# Point mutations in a minibinder against arsenate reductase

The target was arsenate reductase.

Target sequence: MSKDDKTAGKTSGDPSAQGTLFHNPRCSKSRGALELLTERGVRPEIVRYLDQPPKPAELREILRLLGLPARSLLRTGEAEYRDLKLDDPSLDDDALIEAMSRHPRLIERPIFVRGDRAVIGRPPERVLELLTPKG

Starting binder sequence: GDEEEEEEELEREIERLLRRLRRLLARARDEELRRQLRWLIRGLEEWLENEEYREAFNRSDIRDIKEDIAELAEKIANQ

Predicted structure:
Amino acid sequence: MSKDDKTAGKTSGDPSAQGTLFHNPRCSKSRGALELLTERGVRPEIVRYLDQPPKPAELREILRLLGLPARSLLRTGEAEYRDLKLDDPSLDDDALIEAMSRHPRLIERPIFVRGDRAVIGRPPERVLELLTPKG
Amino acid sequence: GDEEEEEEELEREIERLLRRLRRLLARARDEELRRQLRWLIRGLEEWLENEEYREAFNRSDIRDIKEDIAELAEKIANQ
Repeated sequence: MSKDDKTAGKTSGDPSAQGTLFHNPRCSKSRGALELLTERGVRPEIVRYLDQPPKPAELREILRLLGLPARSLLRTGEAEYRDLKLDDPSLDDDALIEAMSRHPRLIERPIFVRGDRAVIGRPPERVLELLTPKG
Repeated sequence: GDEEEEEEELEREIERLLRRLRRLLARARDEELRRQLRWLIRGLEEWLENEEYREAFNRSDIRDIKEDIAELAEKIANQ
């Protein structure tokens, strides 16, 4: 009952104009990225990717928007990186993407996606790049 | 027991990290570095004050924080 009432209060505006932040609230850079966006009046959709891991197709699109190979998104300090032997250079992007979808702690954060652009917020100030037109 | 001792050790570690962060903040002049230090400090303070946050916190988060502190300490030393 309460869930259906919320759809009637939906704000007008383009949801893609606010963007999506793949967020870990225990990560200082992820918290910083959200604070910087909020200070600029931007309220992105928050994806708690550790609770709701991106599917492989979603990760593939994120990597396309980042302009990065899958290996660049891996957190190499996580136990899963060692346990799954992800340092093997013969592993292709599809294998690494599957690993990140199944083991989301492997995914570097934060990731800010807005329209057809994406950045990794390291440092957090990089998220502000997406608030201005492409240069 | 062992669980209680582990939580006490984690709490002491977080308090040590907070003291180090506050000392770094006192030395930092670059506003960007100061902002990053404050983000870390707030995260650890929230851990100490919020039992539900404590239960969600894990060793990987501590490792990430230590890495962030080391990076910031190096930048402050070179400011």

Every structure and every effect on binding described here came from computation rather than experiment.

## Trial 1: D64S

Asp64, in binder helix 4, was changed to serine. Its contacts were unknown because the starting design could not be placed reliably on the target. Per the model, D64S probably lowered affinity. The variant could not be placed either, leaving the decline unexplained. The starting design remained the parent, the best design so far.

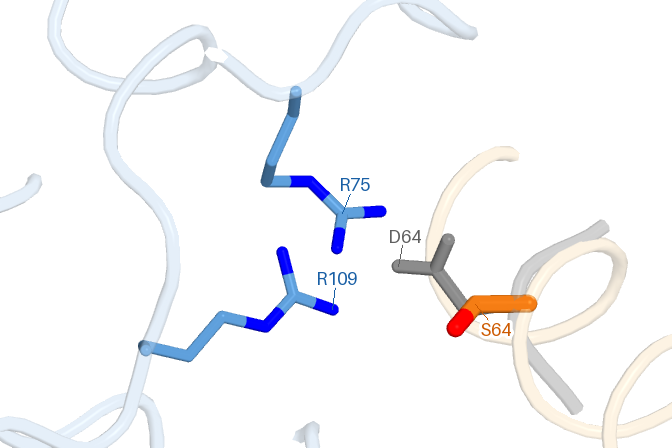
D64S is shown with target Arg75 and Arg109, with the old side chain in gray, the new one in orange and target residues in blue. Throughout, dashed lines are the polar contacts of just the one model drawn; the text goes by what most predictions agree on, which may be fewer bonds.

## Trial 2: E32V

Glu32 in binder helix 2, likewise without assignable contacts, became valine. The binder was predicted to engage the target about as before. Exchanging this charge for a small hydrophobic group produced no dependable binding mode, and the mutation was not kept.

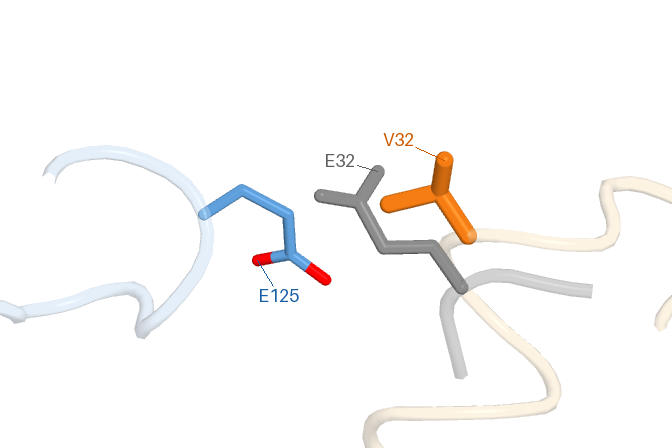
E32V is shown with target Glu125.

## Trial 3: G43L

Leucine replaced Gly43 in binder helix 2, where no target partner could yet be assigned. Applied to this binder, G43L yielded far tighter predicted binding and became part of the parent.

The complex now had a well-defined arrangement, with Leu43 resting against target Arg26, Cys27, Ser28 and Arg31, where a loop leads into a helix. Leucine probably supplied a nonpolar anchor that glycine, having no side chain, could not. Its greater helix propensity may also have steadied helix 2.

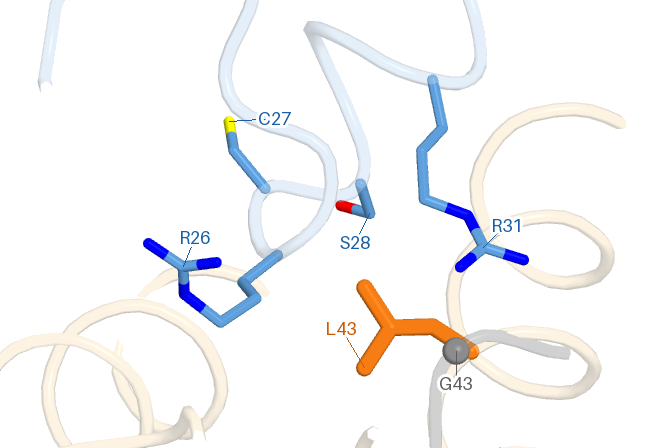
G43L is shown with target Arg26, Cys27, Ser28 and Arg31.

## Trial 4: R35E

Arg35 in binder helix 2, which formed a salt bridge with target Glu125, became glutamate. The mutation greatly worsened modelled binding and was discarded. The variant had no reliable placement, plausibly because the charge reversal turned attraction to an acidic part of the target into repulsion.

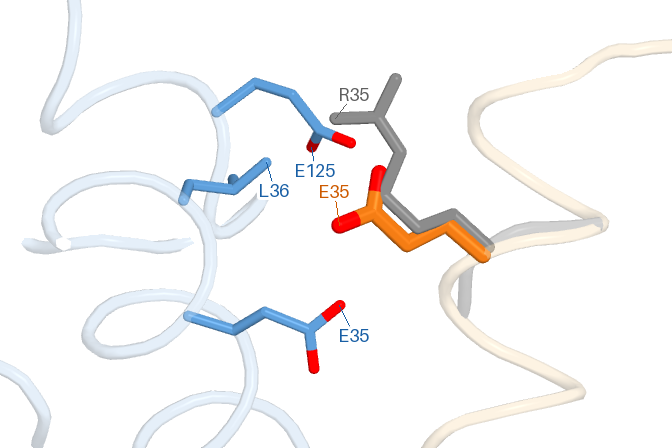
R35E is overlaid on the parent's pose, with target Glu35, Leu36 and Glu125.

## Trial 5: Q36H

Gln36 in binder helix 2 only grazed target Pro123 and Pro124. Given histidine there, the variant was expected to roughly equal the parent in binding, and it was not adopted.

His36 formed a hydrogen bond to target Glu125. However, binder Leu43 lost contact with target Cys27, and binder Asp61 and Arg63 lost their salt bridges to target Arg26 and Glu78, respectively. The gain and the losses may have cancelled.

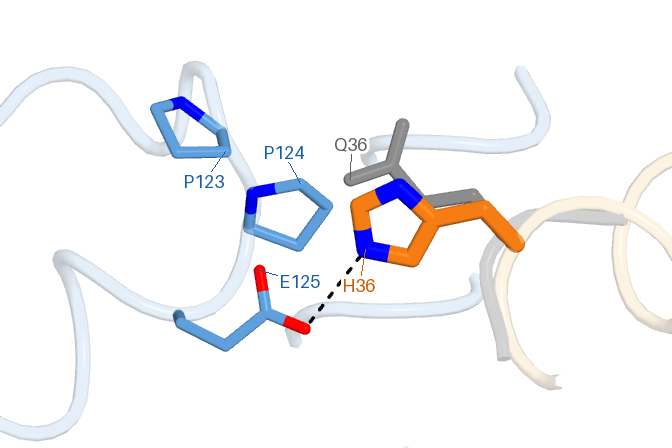
Q36H is shown with target Pro123, Pro124 and Glu125.

## Trial 6: I65A

Ile65 in binder helix 4, which had no persistent contact with the target, was shortened to alanine. According to the model, affinity probably fell sharply, so isoleucine stayed.

Ala65 had no lasting target partner either. Binder Leu43 lost its packing against target Cys27, but that had also happened without net cost in trial 5. The contacts thus did not explain the result, although isoleucine may have supported the binder's own fold.

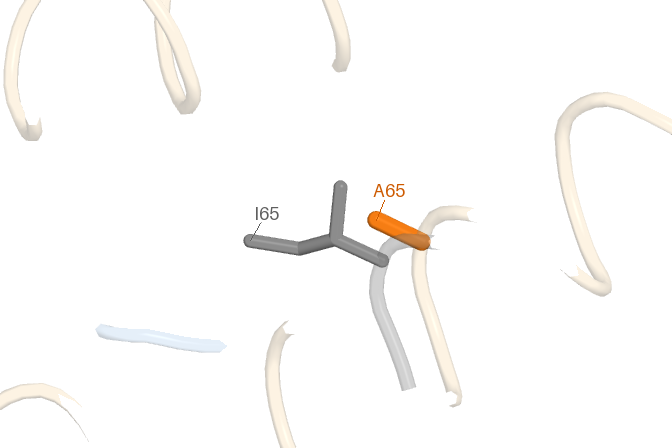
I65A is shown with no target residue near enough to draw.

## Trial 7: R63M

Arg63 in binder helix 4 formed a salt bridge with target Glu78 and lay near the like-charged target Arg75. With methionine in its place, the binder was predicted to bind much less readily, and the parent was retained. Met63 made no stable target contact. Losing arginine's polar interactions with this loop probably outweighed any relief from repulsion.

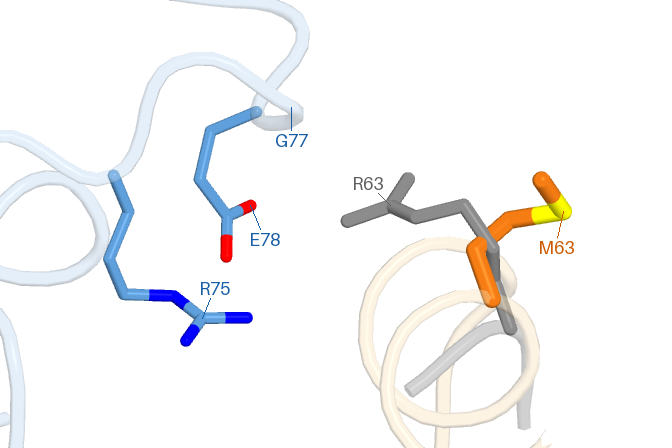
R63M is shown with target Arg75, Gly77 and Glu78.

## Trial 8: D64E

Binder Asp64, now seen to form salt bridges with target Arg75 and Arg109 near the like-charged target Glu78, was lengthened to glutamate. This yielded computed binding about equivalent to the parent's, and aspartate was kept.

Glu64 preserved both bridges and added one to target Arg122, while binder Arg63 lost its bridge to target Glu78 and its proximity to target Arg75. The longer acid appeared to trade one ion pair for another.

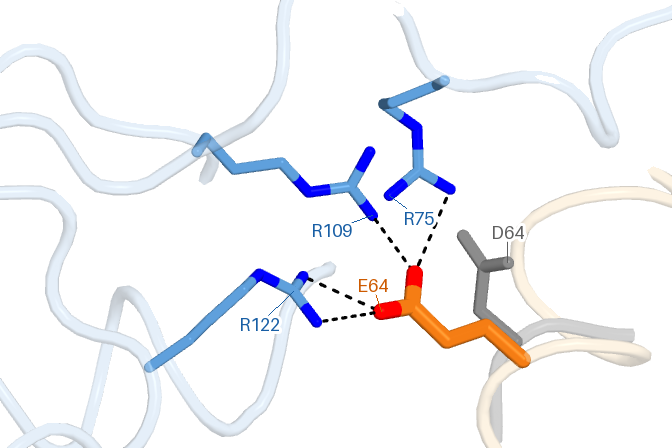
D64E is shown with target Arg75, Arg109 and Arg122.

## Trial 9: E46A

Glu46 in binder helix 2, the salt-bridge partner of target Arg31, became alanine. The mutation weakened predicted binding severely and was dropped. No trustworthy pose remained, suggesting that an acid facing target Arg31 helped to hold helix 2 in place.

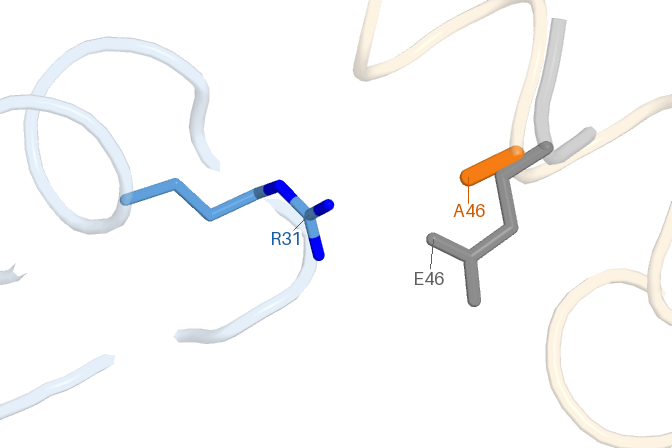
E46A is shown with target Arg31.

## Trial 10: F57E

Phe57, in a binder loop, lay against target Arg26. Given glutamate there, the variant was expected to fall far short of the parent in binding, and it was set aside. Its position on the target became uncertain. Although glutamate can pair with arginine, this site probably depended on the broad packing surface of the aromatic ring.

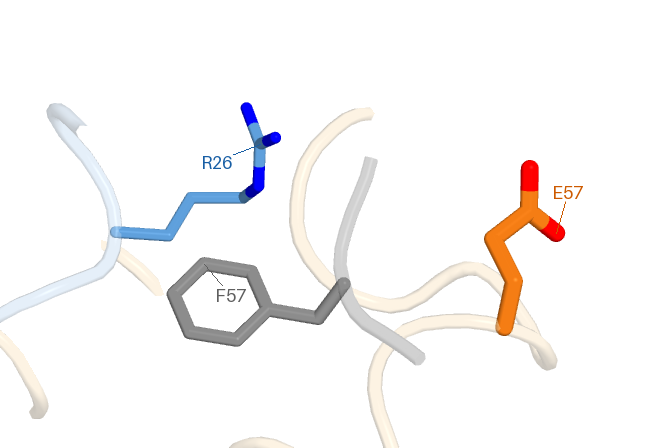
F57E is overlaid on the parent's pose, with target Arg26.

## Trial 11: A56L

Ala56 in binder helix 3, in light contact with target Arg26, was enlarged to leucine. Per the model, A56L probably reduced affinity by a large margin, so the parent stood.

Residue 56 now packed against target Arg26 and made a backbone hydrogen bond to it, while binder Leu43 lost contact with target Cys27. These changes did not clearly explain so large a decline. The extra bulk may have disturbed the surrounding fit.

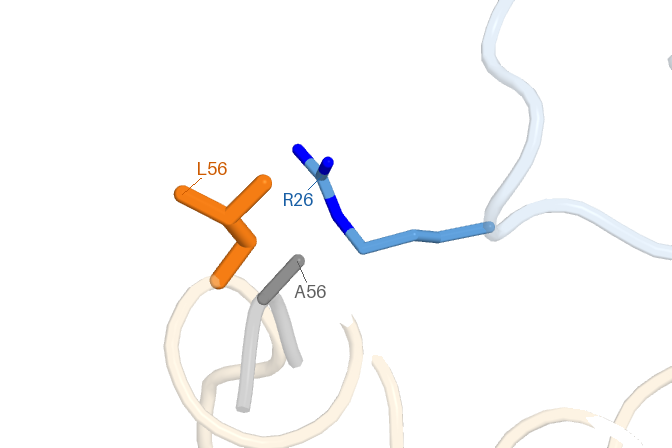
A56L is shown with target Arg26.

## Trial 12: E46R

Binder Glu46, paired with target Arg31, was replaced by arginine. The binder was now predicted to bind far less readily, and the mutation was rejected. As with alanine, no reliable complex emerged. Loss of the acid was the likely shared cause, with repulsion between the arginines possibly adding to it.

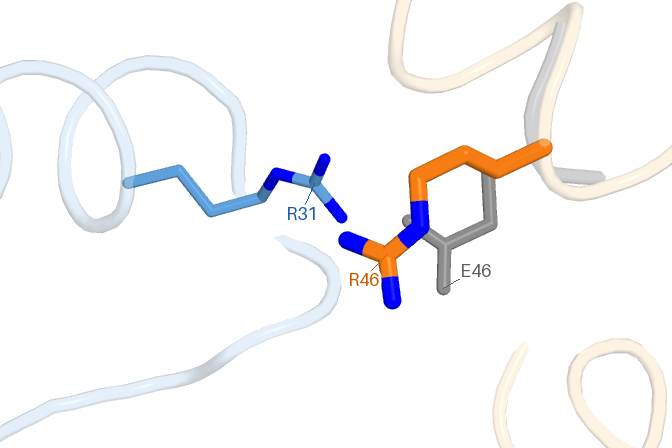
E46R is shown with target Arg31.

## Trial 13: E46D

Binder Glu46, still bridged to target Arg31 in the parent, was shortened to aspartate. Applied to this binder, E46D yielded tighter predicted binding and was carried forward.

Asp46 kept the salt bridge. Together with the alanine and arginine variants, this pointed to a need for negative charge here. The contact alone did not explain the gain, but a shorter, less flexible side chain may have formed the pair at lower entropic cost.

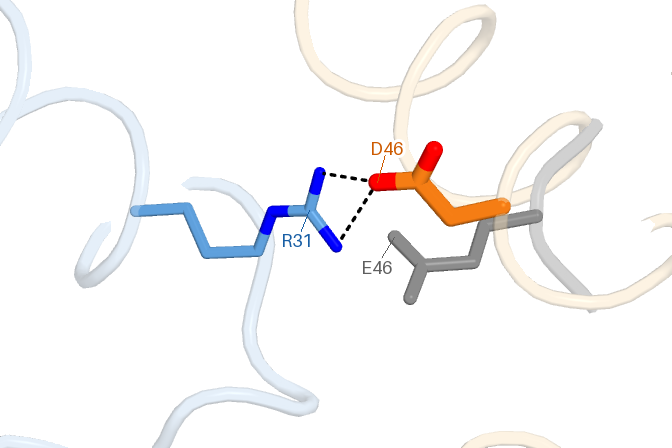
E46D is shown with target Arg31.

## Trial 14: Q36H

Histidine again replaced binder Gln36, which in the G43L+E46D parent only brushed target Lys29. The mutation improved modelled binding, and the variant became the parent.

His36 both hydrogen-bonded to and packed against target Glu125. Binder Arg35 moved its salt bridge from target Glu125 to target Glu39, and binder Trp39 and Tyr53 gained packing against target Glu35 and Arg26, respectively. Because the parent differed from that of trial 5 only by E46D, Asp46 may have let the binder settle in a way that accommodated histidine without the earlier losses.

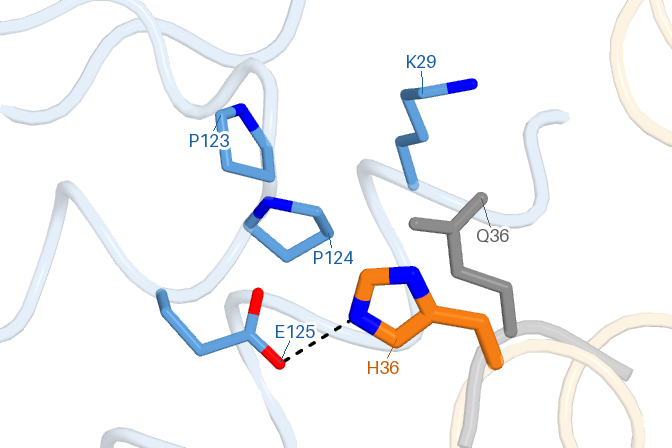
Q36H is shown with target Lys29, Pro123, Pro124 and Glu125.

## Trial 15: E67N

Glu67 in binder helix 4 had no consistent target partner. Given asparagine there, the variant was expected to bind far more weakly than the parent, and it was not kept.

Asn67 also lacked a partner. Binder Arg42 came near the like-charged target Arg31, binder His36 lost its packing against target Glu125, binder Leu43 exchanged target Cys27 for Arg26, and binder Arg63 moved away from target Arg75. No direct contact explained the result, though removing a negative charge may have weakened long-range attraction to the target's arginines.

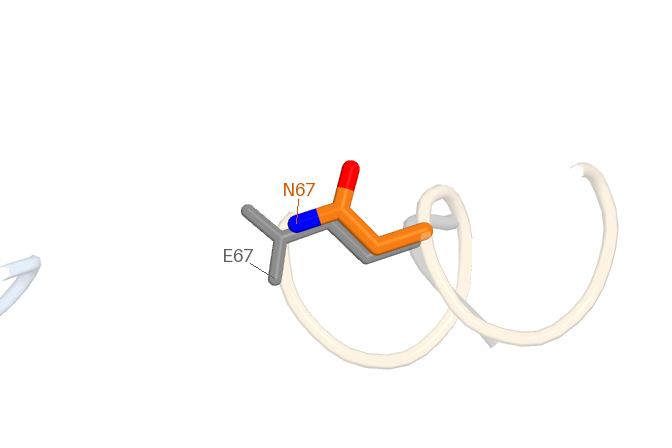
E67N is shown with no target residue near enough to draw.

## Trial 16: W47F

Trp47 in binder helix 2, which made no sustained target contact, became phenylalanine. The binder was predicted to bind much as before, and the parent was unchanged. Phe47 also had no regular target contact, so a smaller aromatic ring apparently sufficed.

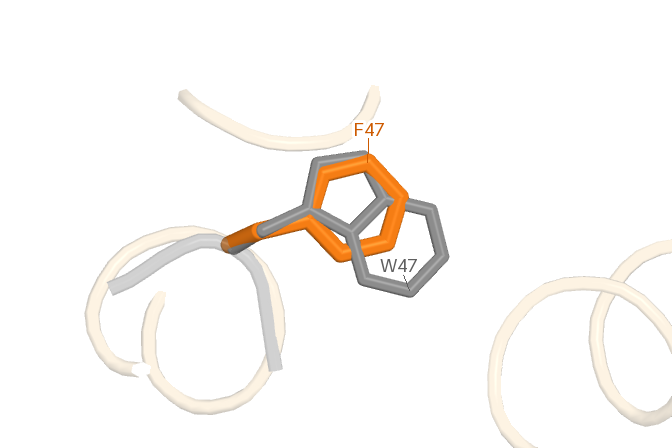
W47F is shown with no target residue near enough to draw.

## Final design: Q36H+G43L+E46D

The best design came from trial 14. It had a confidently modelled interface and was predicted to bind far better than the starting design.

Final binder sequence: GDEEEEEEELEREIERLLRRLRRLLARARDEELRRHLRWLIRLLEDWLENEEYREAFNRSDIRDIKEDIAELAEKIANQ

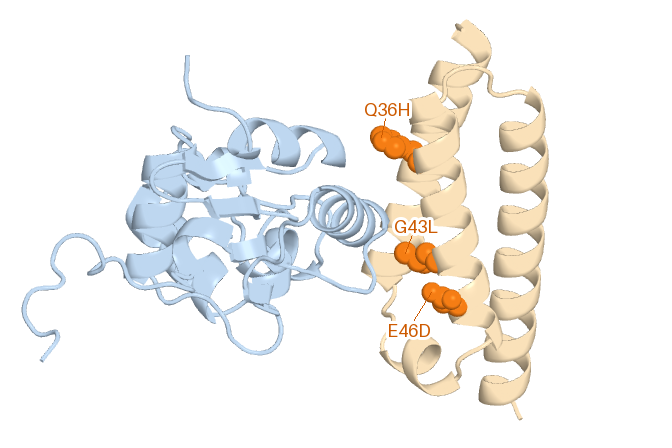
The final complex is shown with the target in pale blue, the binder in pale orange and the side chains changed by Q36H+G43L+E46D as orange spheres.

## What the predictions favored

On binder helix 2, the predictions favored a hydrophobic anchor, Leu43, against target Cys27, Ser28 and Arg31, and an acid at position 46, preferably aspartate, paired with target Arg31. They also favored a positive Arg35 facing the target's acidic residues and, once Asp46 was present, His36 against target Glu125. Binder Trp39, which was never varied, covered target Gly32, Glu35, Leu36 and Pro124.

Target Arg26 was best served by an aromatic Phe57 and a small Ala56 on the binder, alongside the untested Tyr53 and Asp61. On binder helix 4, either acid at position 64 suited target Arg75 and Arg109. Arginine was preferred to methionine at position 63, although in the final design it bonded to the backbone of target Gly77 instead of pairing with target Glu78. Binder Asp68 and Glu71, also untested, paired with target Lys29.

The predictions disfavored reversing the charge at binder position 35, removing the acid at 46, adding bulk at 56 and replacing the ring at 57 with an acid. They also disfavored trimming Ile65 or neutralizing Glu67, even though neither binder residue held a steady contact with the target.